Mutating a nanobody against an Achromobacter response regulator

The target is a response regulator from Achromobacter.

Target sequence: MTDQPLTQCKPTAVLVVEDDETARWLIAELLDQAGYLVSQAGNADEALRCLRDHADIRAIITDIEMPGTMNGFEMALQVKAERPHLVFMITSGRRCHGAHQLPIGMVFGLKPWAPDDMLAILGSLLLGSPAQS

Starting nanobody, numbered sequentially along the chain: QVQLVESGGGLVQAGGSLRLSCAASGIVSSIYFMGWYRQAPGKERELVAGILIATGRTYYADSVKGRFTISRDNAKNTVYLQMNSLKPEDTAVYYCAAVTSSDLSFKYWGQGTQVTVSS

All structures and changes in binding described here come from computation, not measurement.

Trial 1. What happens when the starting nanobody takes Tyr32 to Ile in CDR1, with Thr55 to Leu and Arg57 to Asn in CDR2?

Prediction: The modelled interface deteriorates sharply, and the starting sequence remains the working design. Tyr32 lay against target Leu26 and Pro115, Thr55 grazed target Gln33, and Arg57 met target Trp25 and formed a salt bridge with Glu29. The mutant cannot be placed reliably, and no single mutation can be blamed.

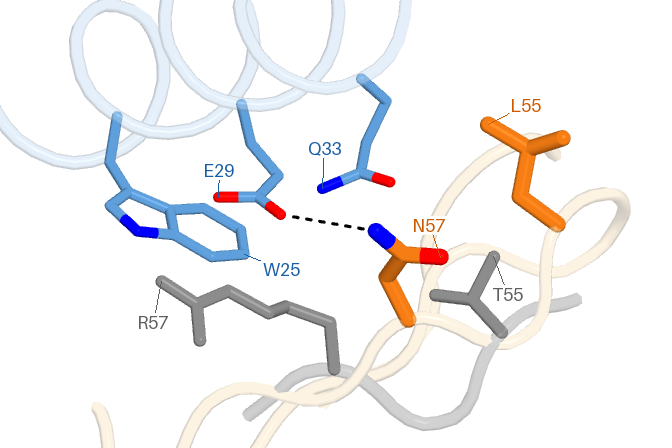
Arg57 to Asn and Thr55 to Leu near target Trp25, Glu29 and Gln33, with old side chains gray, new ones orange and target residues blue. Throughout, dashed lines are the polar contacts of just the one model drawn; the text goes by what most predictions agree on, which may be fewer bonds.

Trial 2. What follows from Phe33 to Tyr in CDR1 and Ser102 to Arg in CDR3?

Prediction: Predicted binding is stronger, and both mutations enter the working design. Tyr33 keeps an aromatic ring against target Thr22, Trp25 and Leu26, while Arg102, like the serine, only skims target Pro112 to Ala114. Nanobody Leu47 loses contact with target Thr22. These contacts do not explain the gain.

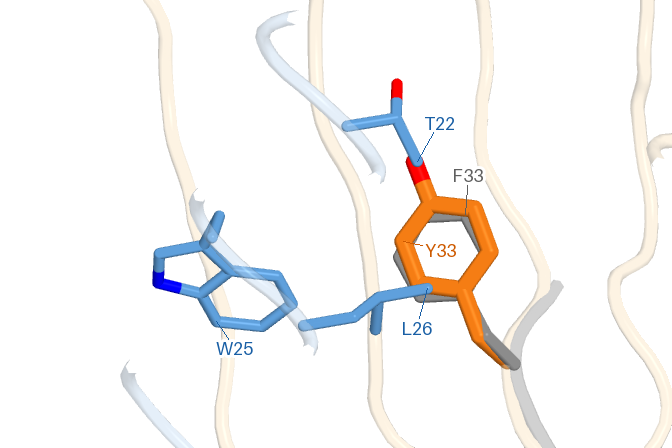
Phe33 to Tyr beside target Thr22, Trp25 and Leu26.

Trial 3. How does the design fare with Tyr33 to Leu and, in CDR3, Lys107 to Gly?

Prediction: The pair is predicted to weaken binding greatly and is dropped. No dependable pose emerges. Leucine removes the ring that met target Thr22, Trp25 and Leu26, and glycine removes a side chain that touched target Thr22 and paired its charge with Asp20. Either loss could matter.

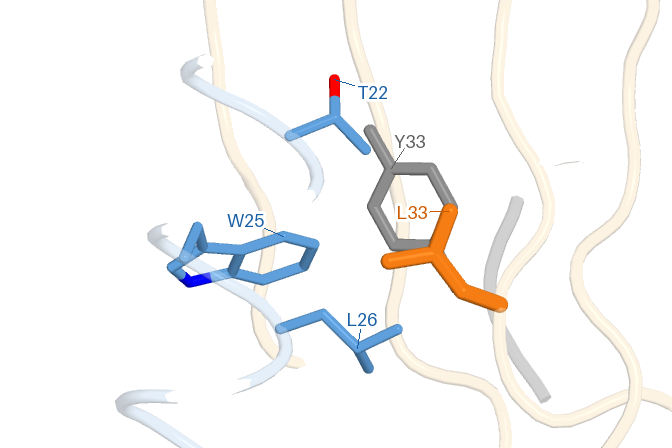
Tyr33 to Leu beside target Thr22, Trp25 and Leu26.

Trial 4. What about Tyr33 to Asp, together with Leu52 to Phe in CDR2 and Ser105 to Asp in CDR3?

Prediction: Predicted binding is much weaker, so the working design stands. Leu52 had rested on target Trp25 and Ser105 on target Lys111, but the mutant's placement is uncertain. Replacing the Tyr33 ring with a charge beside the target's hydrophobic Trp25 and Leu26 is plausibly costly, though the other mutations may contribute.

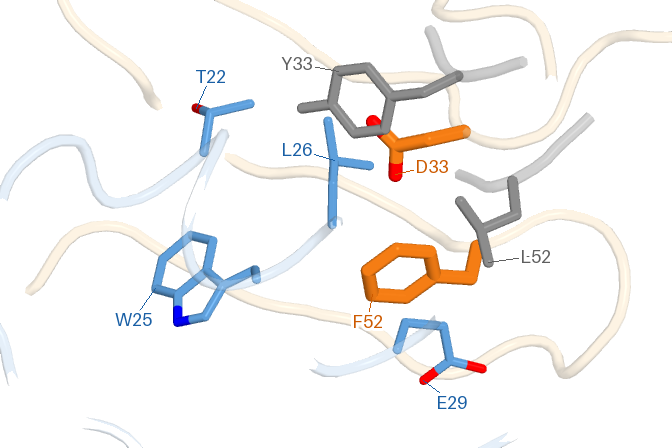
Leu52 to Phe and Tyr33 to Asp with target Thr22, Trp25, Leu26 and Glu29.

Trial 5. What does Arg57 to Tyr do alone?

Prediction: The modelled interface deteriorates, and Arg57 stays. The arginine formed a salt bridge with target Glu29, whereas the tyrosine lies against target Trp25 and Glu29 without one. The lost charge need not be the cause, since a bulky, rigid ring may simply suit this spot poorly.

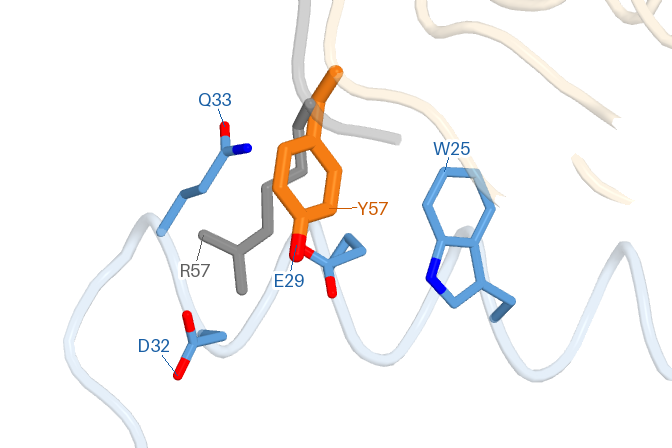
Arg57 to Tyr near target Trp25, Glu29, Asp32 and Gln33.

Trial 6. What is the effect of Ser105 to Tyr?

Prediction: The modelled interface improves, and Tyr105 is carried forward. The serine touched only target Lys111. The tyrosine reaches target Glu18, Ala23, Ile27, Thr91 and Trp113, and hydrogen bonds to Glu18 and Thr91. It probably suits this mixed patch because its ring covers nonpolar surface while its hydroxyl finds polar partners.

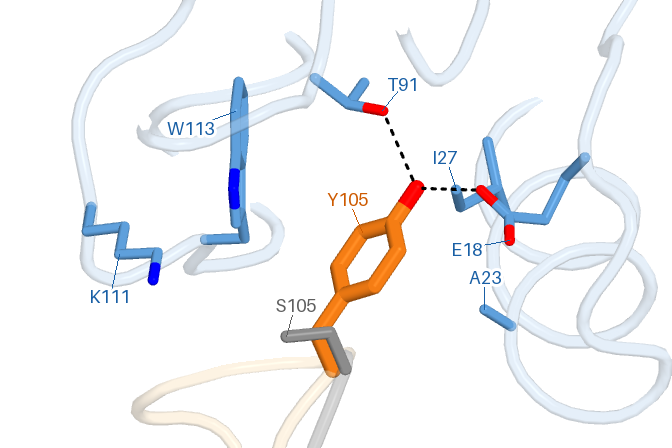
Ser105 to Tyr among target Glu18, Ala23, Ile27, Thr91, Lys111 and Trp113.

Trial 7. How does Leu52 to Asn turn out?

Prediction: It is predicted to weaken binding and is set aside. Leucine touched target Trp25 and Glu29, but asparagine keeps only Trp25, and nanobody Arg57 loses its own contact with that tryptophan. A short polar side chain seems to cover this part of the target helix less well.

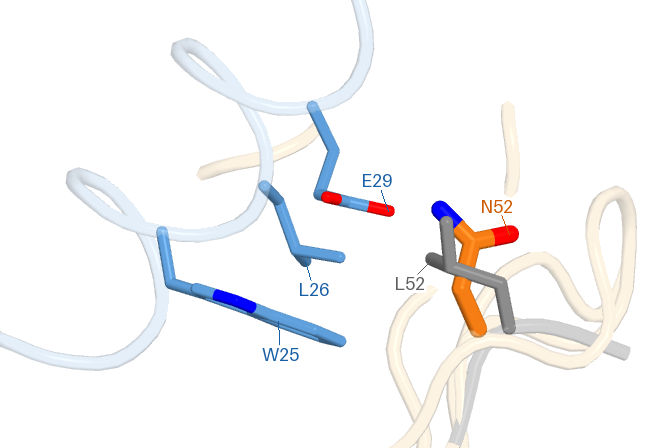
Leu52 to Asn beside target Trp25, Leu26 and Glu29.

Trial 8. What comes of Asp103 to Gly in CDR3?

Prediction: Predicted binding is far weaker, and Asp103 is retained. The aspartate sat against target Pro112 and hydrogen bonded to the backbone of Trp113, while glycine hardly reaches either. Nearby, nanobody Tyr105 trades target Ile27 for Lys111 and Pro112, and nanobody Leu104 picks up Ile27. This suggests that Asp103 helps hold the loop in place, which flexible glycine does poorly.

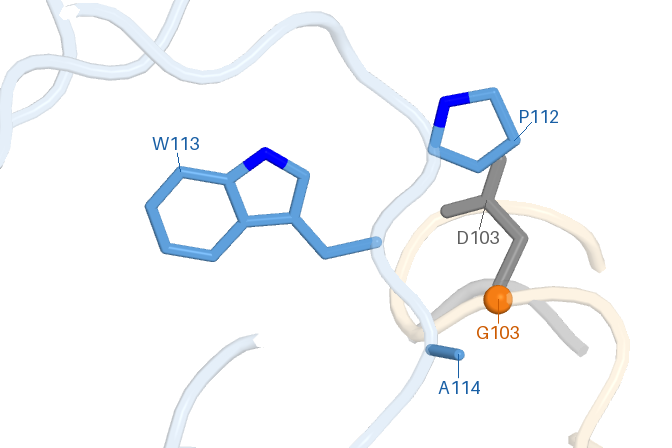
Asp103 to Gly beside target Pro112, Trp113 and Ala114.

Trial 9. Where does Arg57 to Ser lead?

Prediction: Predicted binding is about the same, and the working design keeps Arg57. In its current model, the arginine touches target Trp25 and forms salt bridges with Glu29 and Asp32. Serine makes only glancing contact, so those bridges apparently add little net benefit, as is common for charges exposed to water.

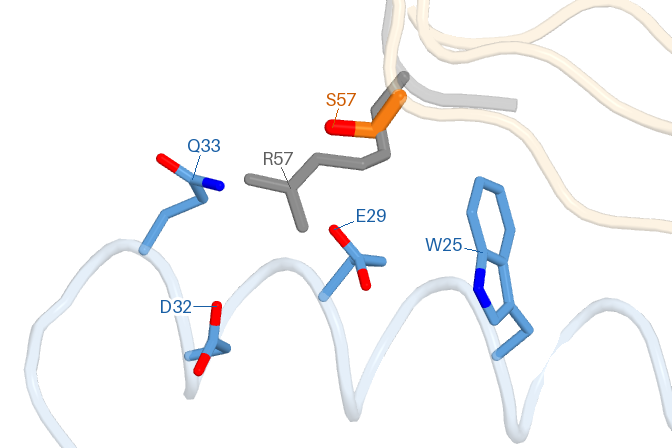
Arg57 to Ser near target Trp25, Glu29, Asp32 and Gln33.

Trial 10. What if Arg57 to Ser is combined with Tyr105 to Ser?

Prediction: The modelled interface deteriorates, and neither mutation is kept. Ser57 again scarcely meets the target. Ser105 falls back on target Lys111, giving up the ring's packing and the hydrogen bonds to target Glu18 and Thr91. Since Ser57 alone made little difference, losing Tyr105 is the likely cause.

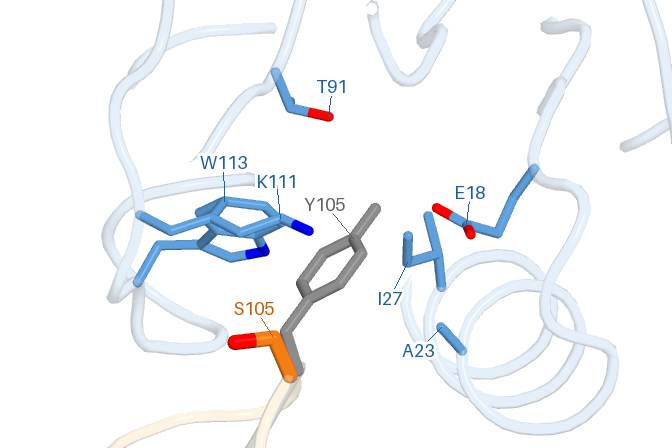
Tyr105 to Ser among target Glu18, Ala23, Ile27, Thr91, Lys111 and Trp113.

Trial 11. What results from Tyr59 to His in CDR2, with Ser101 to Gln and Arg102 to Phe in CDR3?

Prediction: Predicted binding is weaker, leaving the working design unchanged. His59 still meets target Trp25 but lacks the tyrosine's packing and hydrogen bond with target Glu21. Nanobody positions 101 and 102 remain peripheral, while Tyr105 loses its hydrogen bond to target Glu18. The lost bonds may explain the decline, although the mutations cannot be separated.

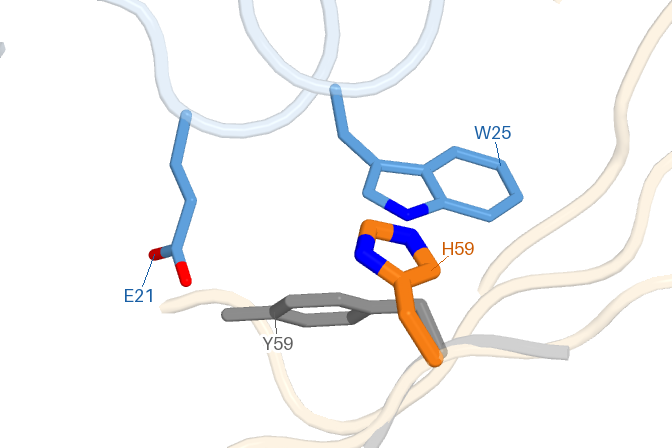
Tyr59 to His beside target Glu21 and Trp25.

Trial 12. How do Arg102 to Ser and Tyr105 to Ser fare together?

Prediction: They are predicted to weaken binding and are not adopted. Position 102 only brushes the target with either side chain, whereas Ser105 holds no lasting contact in place of the tyrosine's packing and hydrogen bonds. As in trials 6 and 10, the evidence points to Tyr105.

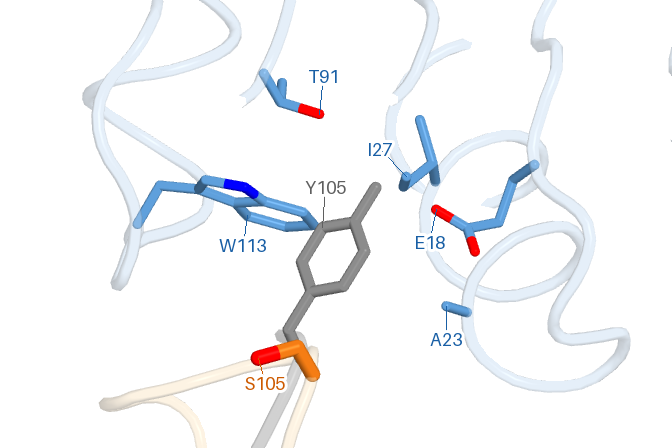
Tyr105 to Ser among target Glu18, Ala23, Ile27, Thr91 and Trp113.

Trial 13. What happens with Gly50 to Met in CDR2 and Asp103 to Tyr?

Prediction: The modelled interface deteriorates severely, and both are discarded. Gly50 lay just within reach of target Trp25, and Asp103 bonded to the backbone of target Trp113. With no trustworthy pose for the mutant, crowding by the larger side chains and loss of that bond are only possible explanations.

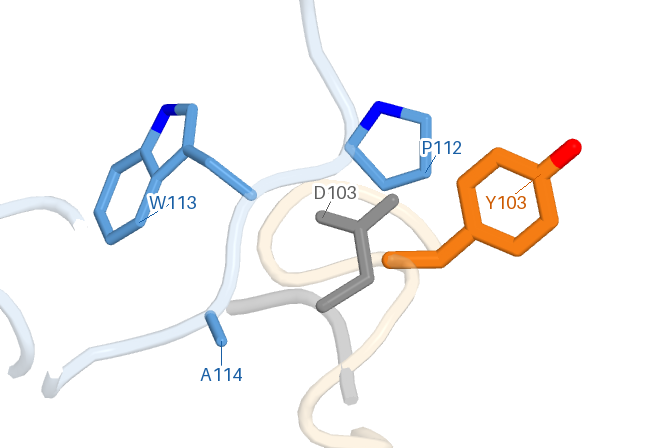
Asp103 to Tyr beside target Pro112, Trp113 and Ala114.

Trial 14. What follows from Leu52 to Arg, Arg57 to Asn and Ser101 to Tyr?

Prediction: The set is predicted to strengthen binding, and all three join the working design. Arg52 keeps the leucine's contacts with target Trp25 and Glu29, adds Leu26, and forms a salt bridge with Glu29. Asn57 gives up the old salt bridges but still touches Trp25 and hydrogen bonds to Glu29. Nanobody Thr55 now also bonds to that glutamate and meets target Gln33, while Tyr101 stays marginal. The reorganized network around Glu29 may underlie the gain, but no mutation is tested alone.

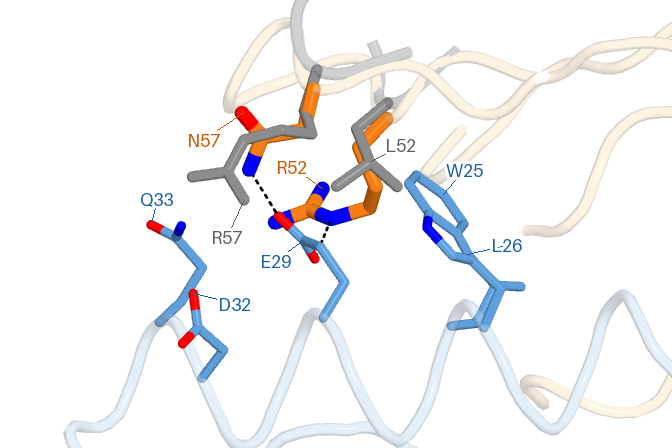
Leu52 to Arg and Arg57 to Asn with target Trp25, Leu26, Glu29, Asp32 and Gln33.

Trial 15. What does Asn57 to Asp do?

Prediction: Predicted binding is essentially unchanged, and Asn57 stays. Aspartate keeps contact with target Trp25 and hydrogen bonds to target Gln33 instead of Glu29, whose negative charge now lies close to its own. The new bond may offset the repulsion, or this position may care little about charge.

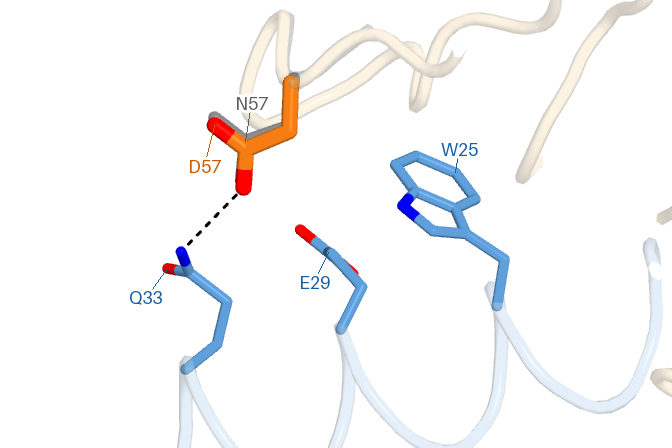
Asn57 to Asp near target Trp25, Glu29 and Gln33.

Trial 16. How does the design respond to Tyr32 to Phe, Thr55 to Ile and Asp103 to Glu?

Prediction: Predicted binding is much weaker, and none is carried forward. The mutant has no reliable placement. Phenylalanine removes the hydroxyl from a ring that met target Leu26 and Pro115, isoleucine cannot make the threonine's bond to target Glu29, and glutamate lengthens a side chain that sat against target Pro112 and Trp113. Modest chemical changes can evidently be costly together.

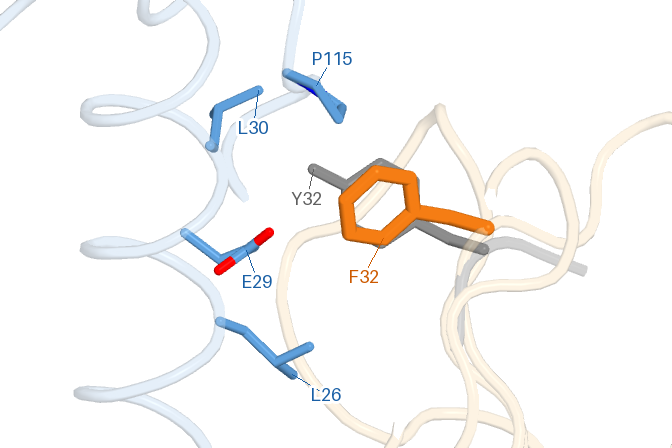
Tyr32 to Phe near target Leu26, Glu29, Leu30 and Pro115.

Trial 17. What is the effect of Leu104 to Phe in CDR3?

Prediction: The modelled interface deteriorates, so Leu104 remains. Leucine touched target Pro115, and its backbone hydrogen bonded to that of target Trp113. Phenylalanine adds packing against target Leu26, Ile27 and Trp113 but loses that bond. Nanobody Tyr105 also loses contact with target Ile27 and Trp113, along with its bond to Thr91. The larger ring appears to gain its contacts at its neighbor's expense.

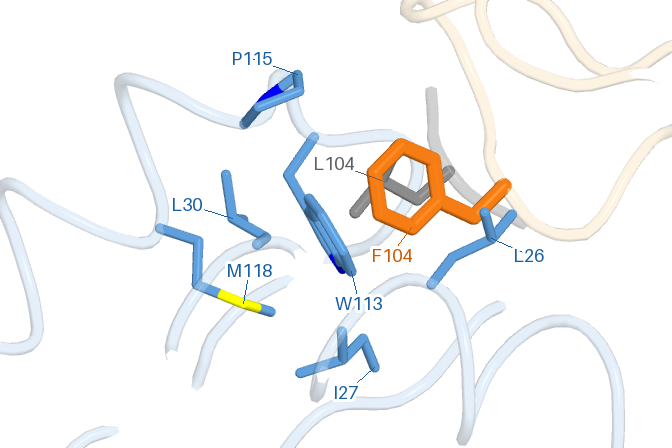
Leu104 to Phe among target Leu26, Ile27, Leu30, Trp113, Pro115 and Met118.

Trial 18. What comes of Arg52 to Phe with Asn57 to Leu?

Prediction: The pair is predicted to weaken binding greatly and is not kept. No convincing pose is found. Neither hydrophobic side chain can replace the salt bridge or hydrogen bond to target Glu29, which may leave that charge poorly accommodated.

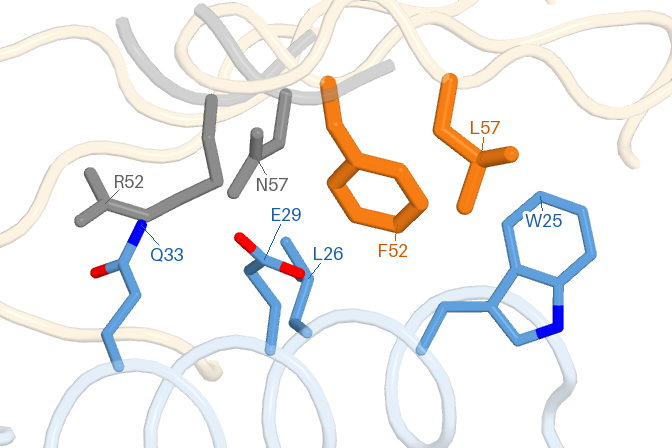
Arg52 to Phe and Asn57 to Leu with target Trp25, Leu26, Glu29 and Gln33.

The best design is the one from trial 14, with a confidently modelled interface and far stronger predicted binding than the start. It carries Phe33 to Tyr, Leu52 to Arg, Arg57 to Asn, Ser101 to Tyr, Ser102 to Arg and Ser105 to Tyr.

Final nanobody: QVQLVESGGGLVQAGGSLRLSCAASGIVSSIYYMGWYRQAPGKERELVAGIRIATGNTYYADSVKGRFTISRDNAKNTVYLQMNSLKPEDTAVYYCAAVTYRDLYFKYWGQGTQVTVSS

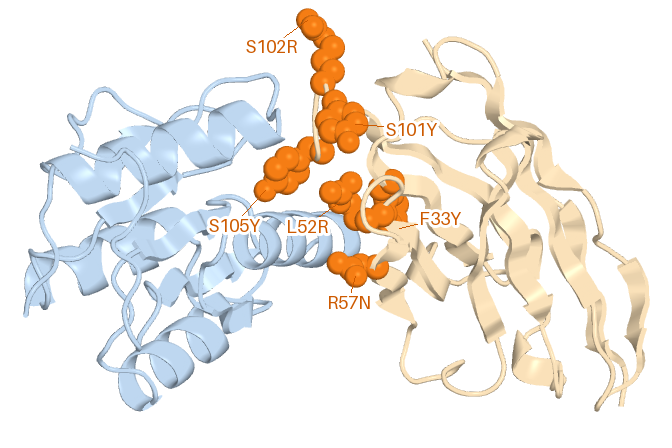
The final complex, with the target pale blue, the nanobody pale orange and side chains that differ from the start as orange spheres.

In CDR3, the predictions favor tyrosine at 105, the only gain traced to a single mutation, with its ring against target Ala23, Ile27 and Trp113 and hydrogen bonds to Glu18 and Thr91. Beside it they favor keeping Asp103 and Leu104 on the target's Pro112 to Pro115 stretch. Nanobody positions 101 and 102 seem peripheral, although Arg102 meets target Pro112 in the final model.

Along the target helix bearing Trp25 and Leu26, the favored design presents aromatic Tyr32, Tyr33 and Tyr59, and surrounds target Glu29 with a long, positive side chain at 52 and hydrogen bond partners at 55 and 57. Position 57 appears tolerant of small polar residues. The design also retains Lys107 against target Asp20 and framework Tyr37 bonded to target Thr22.

The predictions argue against glycine at nanobody position 103, phenylalanine at 104, serine at 105, asparagine at 52 and tyrosine at 57. With less certainty, because the mutations came in groups, they also disfavor removing the rings at 32 and 33 or replacing the polar partners of target Glu29 with hydrophobic side chains.